Client: How does a small protein hold on to a surface where hydrophobic patches lie among positively charged side chains? My target is a secreted RxLR effector peptide protein from Haemonchus contortus.

Target sequence: MHPGMFLVFGVLLLTSSVLSKNDNLDTIYKAIKDIIGFDQNELMKIREAVIAKKFGKQDHRLDSNLEKRRHDFVQTAKSLPRDARRFMYSLIHSGLNPKSKRPHFFKSWNRLESKYRGKISKDSCSILLKKFPGLAKYKICTA

Starting minibinder, 66 residues: DFFFIILAIIDFLSEEEFVDILDFQVENPSTSLEDLVYRILKKENPNVTKEEVKDFLYPFEFFSDN

The predicted pose of the binder on its target:
């Protein structure tokens, strides 16, 4: 079992005291699930598929459903207006690299909200909300 | 594919470098992966060389078929 996968899974299974210390991380995983549709386990599987391919140990370990959804996300993100696309790349990065060398990266959904709220054009937000309707739950595209 | 290749080096990138690389690729699809990574890394690492970037990417070259 890979340490990163086990640590992330173990943190989710441990106690509420651990969850309270990682509230911002749990909030970001909830946002990624609500907006993009990947839960924490799926994000780790995507990252592990890359590692496994690098070492030649296994063929791509993503099941066909997860691989299709990953591919669809990548293609959808590429089709977005630039401001919307950069937000989506920041969002998925938060789930794929929770241990950023930047001191604030894994800390919070609040960091992403502060950076992008009011910074995405009205037209880009309309496109985002059509493609990612779960975003309506969050304060990125609200006045 | 390109996303997987950049994901393979995610630990060596800041969030802004990750976002910049992926965004730049969309805006400049003819730019090679090596040139793209070099241009983005050079912003904060002015002494980086293309040879270093090539060596850095070498373990991931088999991803290029995607």
């Amino acid at each position: 079992m890979h340490p990163g996968m086990f640590l992330v899974f173990g943190v989710l299974l441990l106690t509420s005291s651990v969850l309270s210390k990682n509230d911002n991380l749990d909030t970001i995983y909830k946002a990624i699930k609500d907006i993009i549709g990947f839960d924490q386990n799926e994000l780790m599987k995507i990252r592990e598929a890359v590692i496994a391919k690098k070492f030649g140990k296994q063929d791509h370990r993503l099941d066909s459903n997860l691989e299709k959804r990953r591919h669809d996300f990548v293609q959808t993100a590429k089709s977005l207006p630039r401001d919307a696309r950069r937000f989506m790349y920041s969002l998925i990065h938060s789930g794929l690299n929770p241990k950023s060398k930047r001191p604030h990266f894994f800390k919070s959904w609040n960091r992403l909200e502060s950076k992008y709220r009011g910074k995405i054009s009205k037209d880009s937000c309309s496109i985002l909300l059509k493609k990612f309707p779960g975003l309506a739950k969050y304060k990125i595209c609200t006045a | 594919d390109f996303f997987f290749i950049i994901l393979a080096i995610i630990d060596f990138l800041s969030e802004e470098e990750f976002v910049d690389i992926l965004d730049f690729q969309v805006e400049n699809p003819s730019t090679s992966l090596e040139d793209l990574v070099y241009r983005i890394l050079k912003k904060e690492n002015p002494n980086v060389t293309k040879e270093e970037v090539k060596d850095f990417l070498y373990p991931f070259e088999f991803f290029s078929d995607n």

Consultant: The starting design sets hydrophobic side chains from helix 1 against the target's Val50, Val74 and Leu96, while helix 2 offers acids to its Arg82, Arg85 and Arg86. All structures and outcomes here are computed, not measured. Each trial is compared with the template, meaning the best design so far.

Client: What does Ile10His/Phe60Tyr/Phe62Trp do to complex formation?

Consultant: It is predicted to be strongly disfavoured, with no reliable pose to inspect. The binder's Ile10 normally rests against target His93, Leu96 and Asn97, where histidine may be too polar. Phe60 and Phe62, by target Lys54 and Lys53, also change, so blame is unassigned.

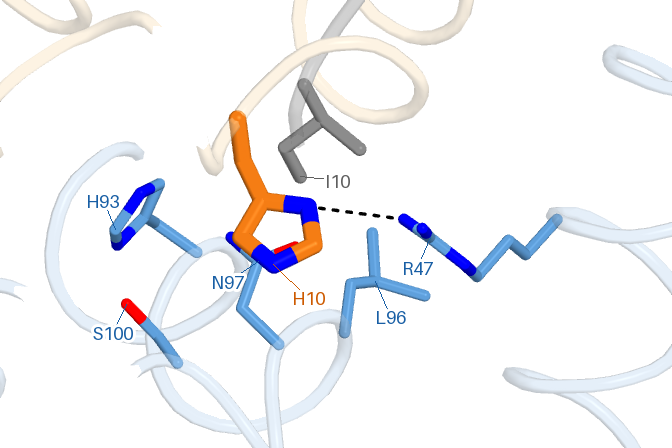
Ile10His near target His93, Leu96 and Asn97, with the old side chain gray, the new one orange and target residues blue. Only one of the repeated predictions is pictured each time, with dashes for its possible hydrogen bonds; the description keeps to bonds found in a majority of the models.

Client: True or false: Asp11Trp/Leu13Val/Asp20Asn changes binding very little.

Consultant: False; predicted binding deteriorates sharply, and the placement becomes uncertain. The mutations remove the charges that pair Asp11 with target Arg47 and Asp20 with target Arg86, a plausible cost. Leu13 only grazes the target.

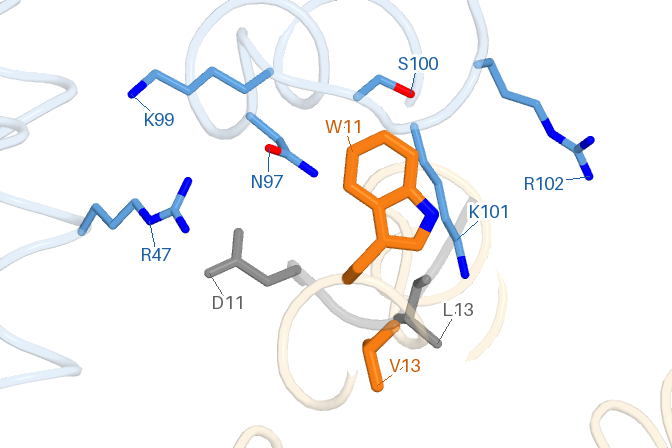
Asp11Trp/Leu13Val laid onto the template's pose, near target Arg47, Asn97 and Lys101.

Client: I'm worried Phe4Leu/Phe62His might wreck binding. Should I be?

Consultant: No, it is predicted to enhance it, and this becomes the template. Leu4 keeps phenylalanine's contacts with target Val50 and Arg70, so a smaller hydrophobe seems sufficient. His62 gives up a faint touch on target Lys53. These contacts don't explain the gain.

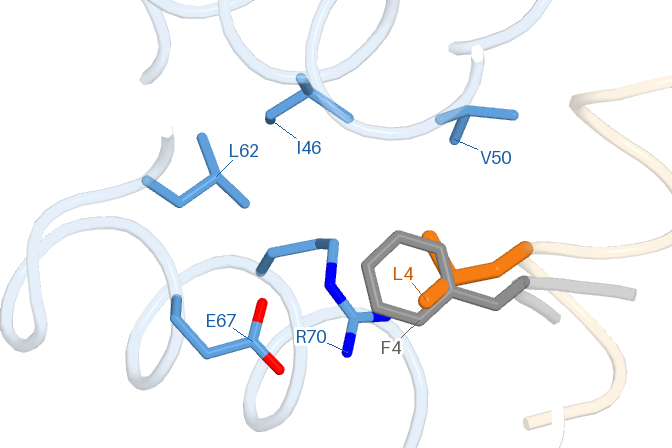
Phe4Leu near target Ile46, Val50 and Arg70.

Client: Would Ile10Lys/Asp65Asn tighten or loosen the grip?

Consultant: Loosen it greatly, by prediction. Lys10 still reaches target His93 and Leu96, hydrogen bonding to the latter's backbone, but the binder shifts and its Leu7 leaves target Val50. A charge probably suits this snug spot poorly, though Asn65 also loses a marginal contact with target Lys53.

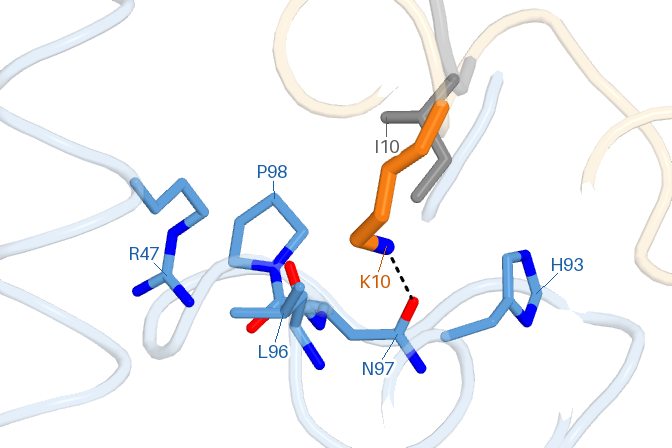
Ile10Lys near target His93, Leu96 and Asn97.

Client: How does complex formation fare with Phe3Leu/Asp20Gln/Pro59Ser?

Consultant: It is predicted to be heavily disfavoured, and no trustworthy arrangement emerges. Leucine may underfill Phe3's place against target Val74 and Leu96, while glutamine cannot replace Asp20's salt bridge to target Arg86. Pro59 has no steady contact in this template, but could shape its loop.

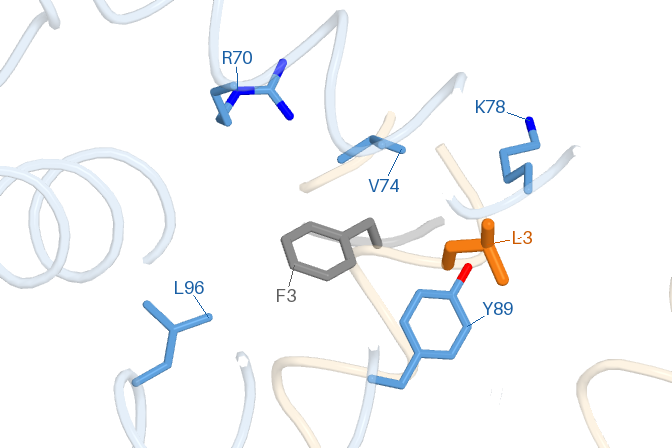
Phe3Leu near target Val74 and Leu96.

Client: Asp11Ala/Leu13Ala/Leu22Phe hardly changes binding: true or false?

Consultant: False; modelled binding is far worse, without a dependable pose. Ala11 cannot pair with target Arg47, and phenylalanine may crowd the spot where Leu22 meets target Tyr89. Leu13 has no lasting target contact to lose.

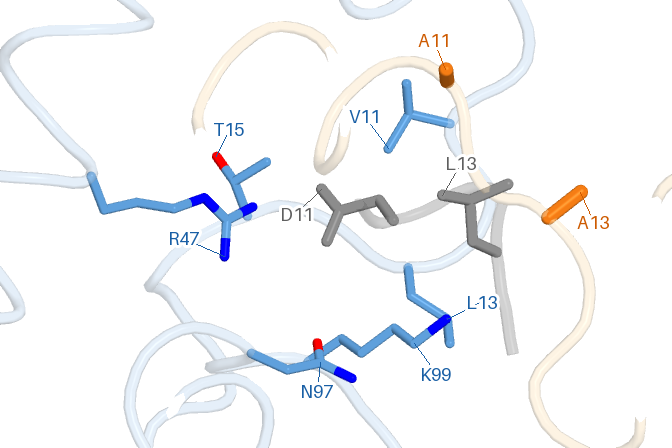
Asp11Ala/Leu13Ala laid onto the template's pose, near target Arg47, Asn97 and Lys99.

Client: Should I fear for binding with Asp1His/Val26Ala/Phe60Tyr?

Consultant: Yes, it is predicted to worsen. His1 loses aspartate's salt bridge to target Arg70, Ala26 still meets target Lys78 and Arg85, and Tyr60 trades target Lys54 for Phe55. The binder shifts, and its new contacts apparently fail to repay the losses.

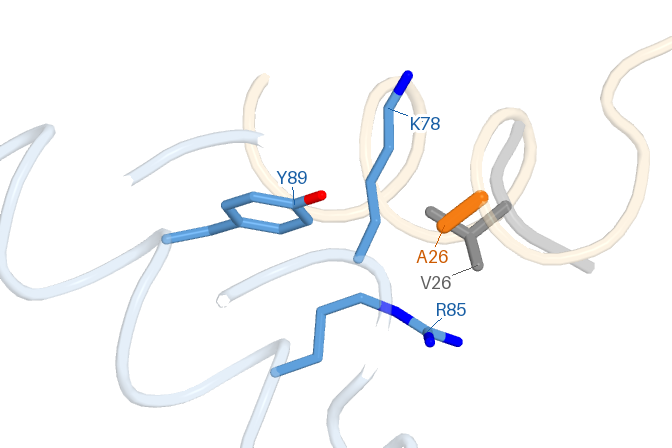
Val26Ala near target Lys78, Arg85 and Tyr89.

Client: Is the grip tighter or looser with Asp11Glu/Leu13Phe/Val26Ala?

Consultant: Much looser, the predictions say. The pose moves, and Glu11, despite keeping the charge, swaps the salt bridge with target Arg47 for a backbone hydrogen bond to Arg102, which Phe13 merely brushes. Ala26 keeps target Arg85 but loses Lys78, perhaps for lack of reach.

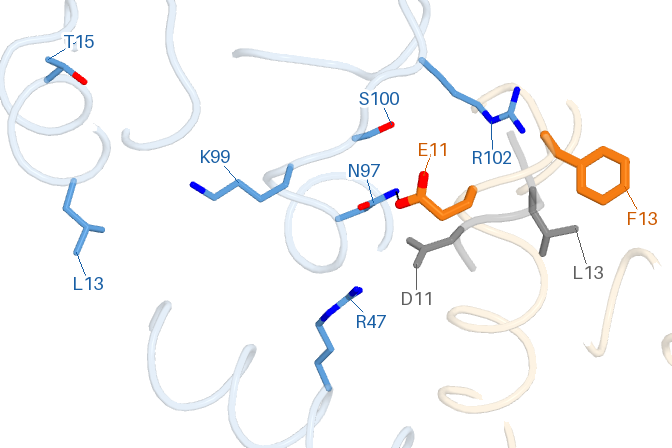
Asp11Glu/Leu13Phe near target Arg47, Asn97 and Arg102.

Client: What is the forecast for the complex with Ala8Gly/Asp11Pro/Phe63Leu?

Consultant: Its formation is predicted to be favoured, and all three mutations join the template. Gly8, like alanine, skims target Val50. Pro11 gives up the salt bridge to target Arg47, so that pairing is dispensable here. Leu63 keeps target Lys53 but releases Lys54. Meanwhile, the binder's Leu7 and Phe60 settle against target Ile46 and Val50 respectively, and this hydrophobic packing may explain the gain.

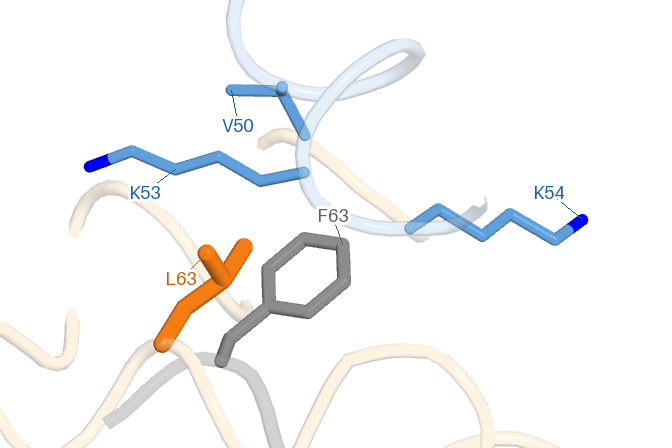
Phe63Leu near target Val50, Lys53 and Lys54.

Client: True or false: Leu4Phe/Phe18Ala/Phe60Trp makes little difference.

Consultant: False; computed binding falls steeply, leaving the pose unresolved. Phe4, by target Arg70, simply restores a residue the starting design accommodates. Likelier causes are stripping Phe18's ring from target Tyr89 and His93, or forcing tryptophan against target Val50 and Lys54.

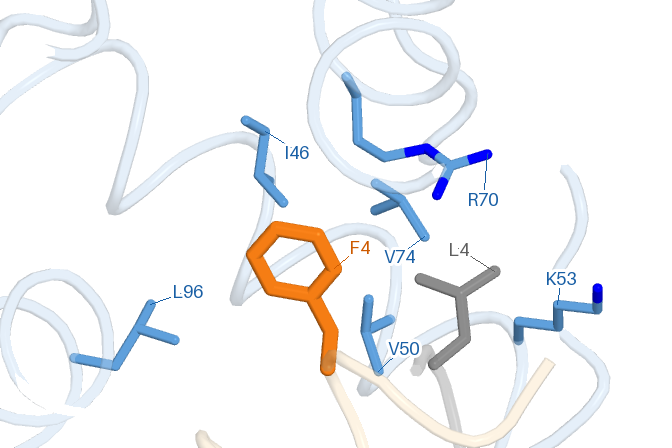
Leu4Phe near target Val50, Arg70 and Val74.

Client: Might Pro11Lys/Glu44Asn/Ser64Ala ruin binding?

Consultant: No, binding is expected to improve, and this is the new template. Pro11 lightly touches target Arg47, Asn97 and Arg102, whereas none of the new residues holds a steady target contact. The contacts offer no explanation, though replacing proline might steady helix 1.

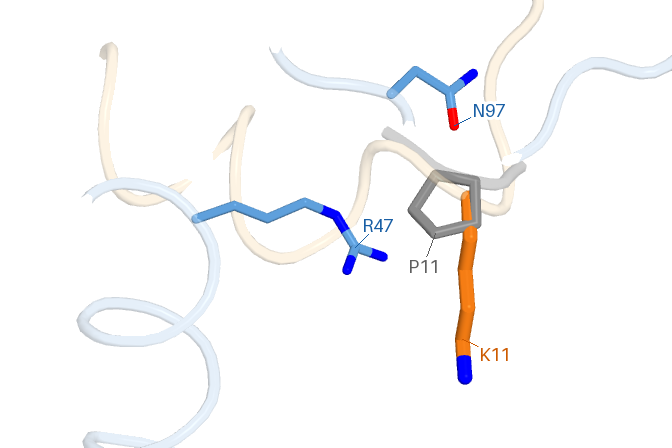
Pro11Lys near target Arg47 and Asn97.

Client: Does Phe3Lys/Phe18Tyr/Phe24Tyr strengthen or weaken the hold?

Consultant: It is predicted to weaken it drastically, with no convincing placement. Lys3 brings charge to the target's hydrophobic Val74 and Leu96, probably a poor match. The tyrosines add hydroxyls where Phe18 lies against target His93 and Phe24 grazes Arg82 and Arg86, and either could contribute.

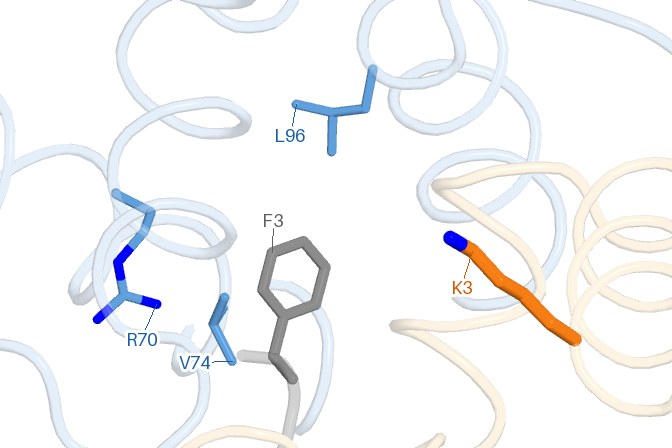
Phe3Lys laid onto the template's pose, near target Arg70, Val74 and Leu96.

Client: How would Asp1Glu/Ser14Thr/Glu27Asp affect complex formation?

Consultant: It is predicted to be disfavoured. Glu1 retains the salt bridge to target Arg70, Thr14 stays marginal by target His93, and Asp27 pairs with target Arg82 as well as Arg85. However, the binder's Phe3 loses target Leu96 and its Leu7 loses Ile46, suggesting that salt bridges cannot make up for poorer packing.

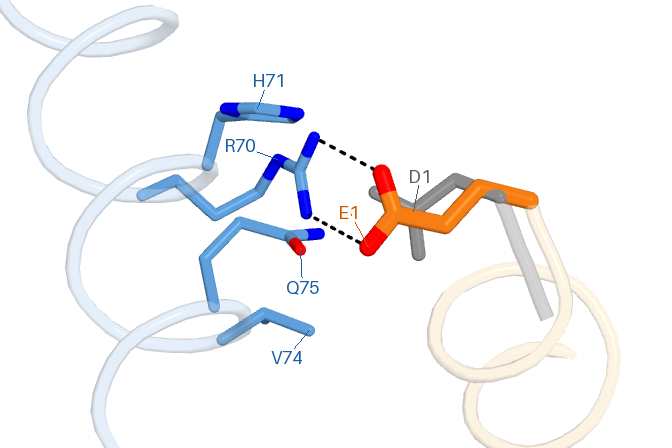
Asp1Glu near target Arg70, His71 and Val74.

Client: Leu7Asn/Ile10Val/Phe24Tyr leaves binding much the same. True?

Consultant: False; predicted binding is far poorer, and the pose is in doubt. Leu7 nestles among target Ile46, Arg47, Val50 and Leu96, where a polar amide probably fits badly. Val10 also offers target His93 and Leu96 less surface, and Tyr24 alters a fringe contact.

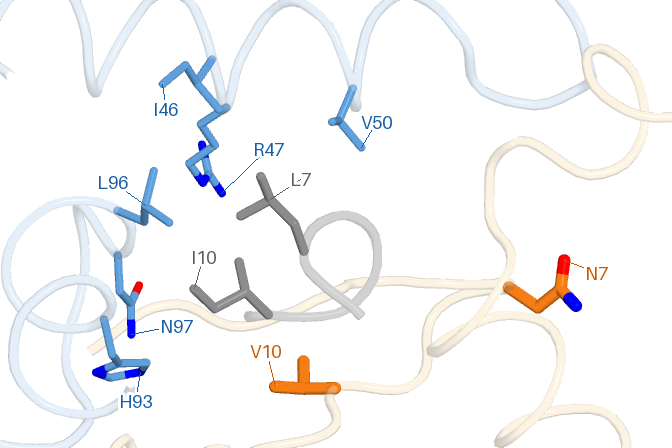
Leu7Asn/Ile10Val laid onto the template's pose, near target Ile46, Val50, His93 and Leu96.

Client: Is Asp23Asn/Glu27Asp/Leu63Val cause for worry?

Consultant: Yes, binding is predicted to worsen severely, with no credible pose. Asp23 forms salt bridges with target Arg82, Arg85 and Arg86, so neutralising it is the main suspect. Asp27 keeps its arginine pairing in the earlier trial, although Val63 may fall short of target Lys53.

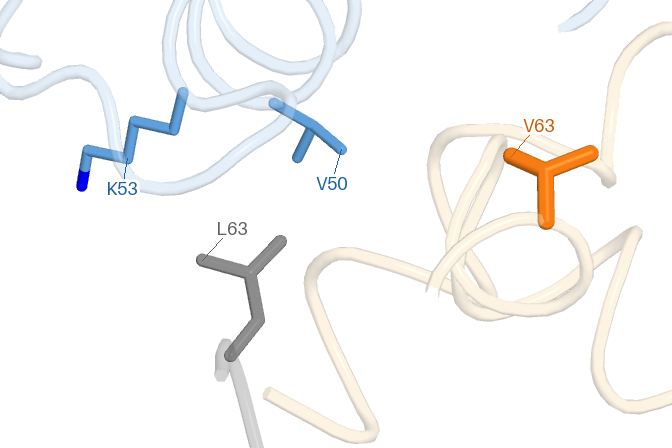
Leu63Val laid onto the template's pose, near target Val50 and Lys53.

Client: Would Ile10Tyr/Glu15Gln/Asp20Gln firm up or slacken the grip?

Consultant: Slacken it greatly, in the prediction, and the arrangement is unclear. Tyrosine may be too bulky for Ile10's place by target His93 and Leu96. Gln15 could alter the hydrogen bond to target Ser90, and Gln20 removes the charge facing target Arg86.

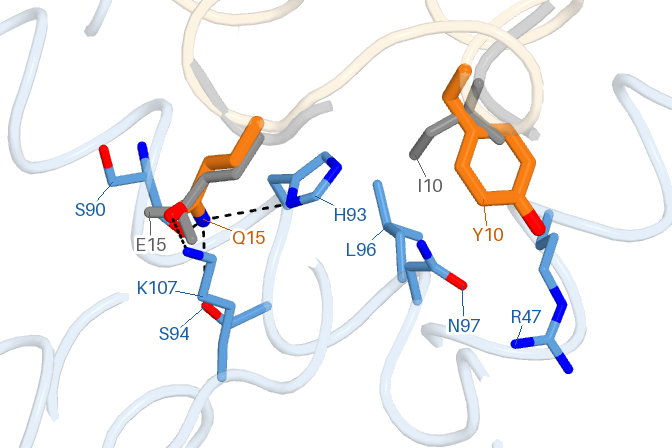
Glu15Gln/Ile10Tyr near target Ser90, His93 and Leu96.

Client: Which design comes out best overall?

Consultant: The template carrying Phe4Leu/Ala8Gly/Asp11Lys/Glu44Asn/Phe62His/Phe63Leu/Ser64Ala. Its predicted binding is far better than the start's, and its interface is modelled with confidence.

Final sequence: DFFLIILGIIKFLSEEEFVDILDFQVENPSTSLEDLVYRILKKNNPNVTKEEVKDFLYPFEHLADN

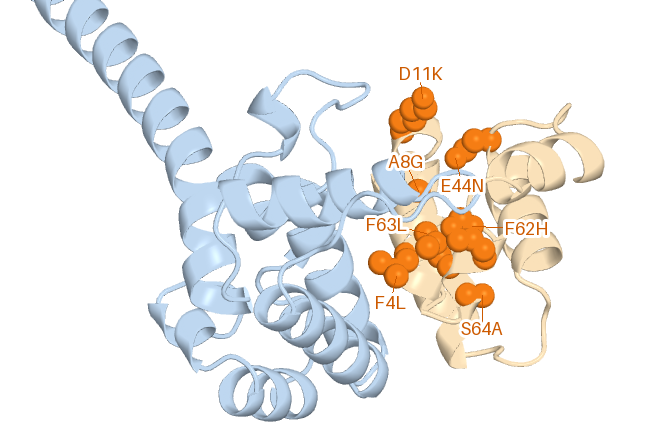
The whole final complex, with the target pale blue, the binder pale orange and side chains that differ from the start as orange spheres.

Client: So what does this target want from a binder?

Consultant: The predictions favour a hydrophobic face on helix 1, with Phe3, Leu4, Leu7 and Ile10 covering the target's Ile46, Val50, Val74 and Leu96. On helix 2, they favour acids at Glu16, Asp20, Asp23 and Glu27 facing the target's arginine cluster. Beside these, Phe18, Val19 and Leu22 supply nonpolar contact around target Tyr89 and His93, and Glu15 hydrogen bonds to target Ser90.

Near the binder's C-terminus, Tyr58, Pro59, Phe60 and Leu63 lie along the target's stretch from Val50 to Phe55. In the final model, His62 also hydrogen bonds to the backbone of target Lys53 and Gly56. Binder position 11 needs no acid.

The predictions argue against polar or charged residues at binder positions 3, 7 and 10, neutralising Asp20 or Asp23, and enlarging Phe60. Because the mutations always come in groups, each of these preferences remains an inference.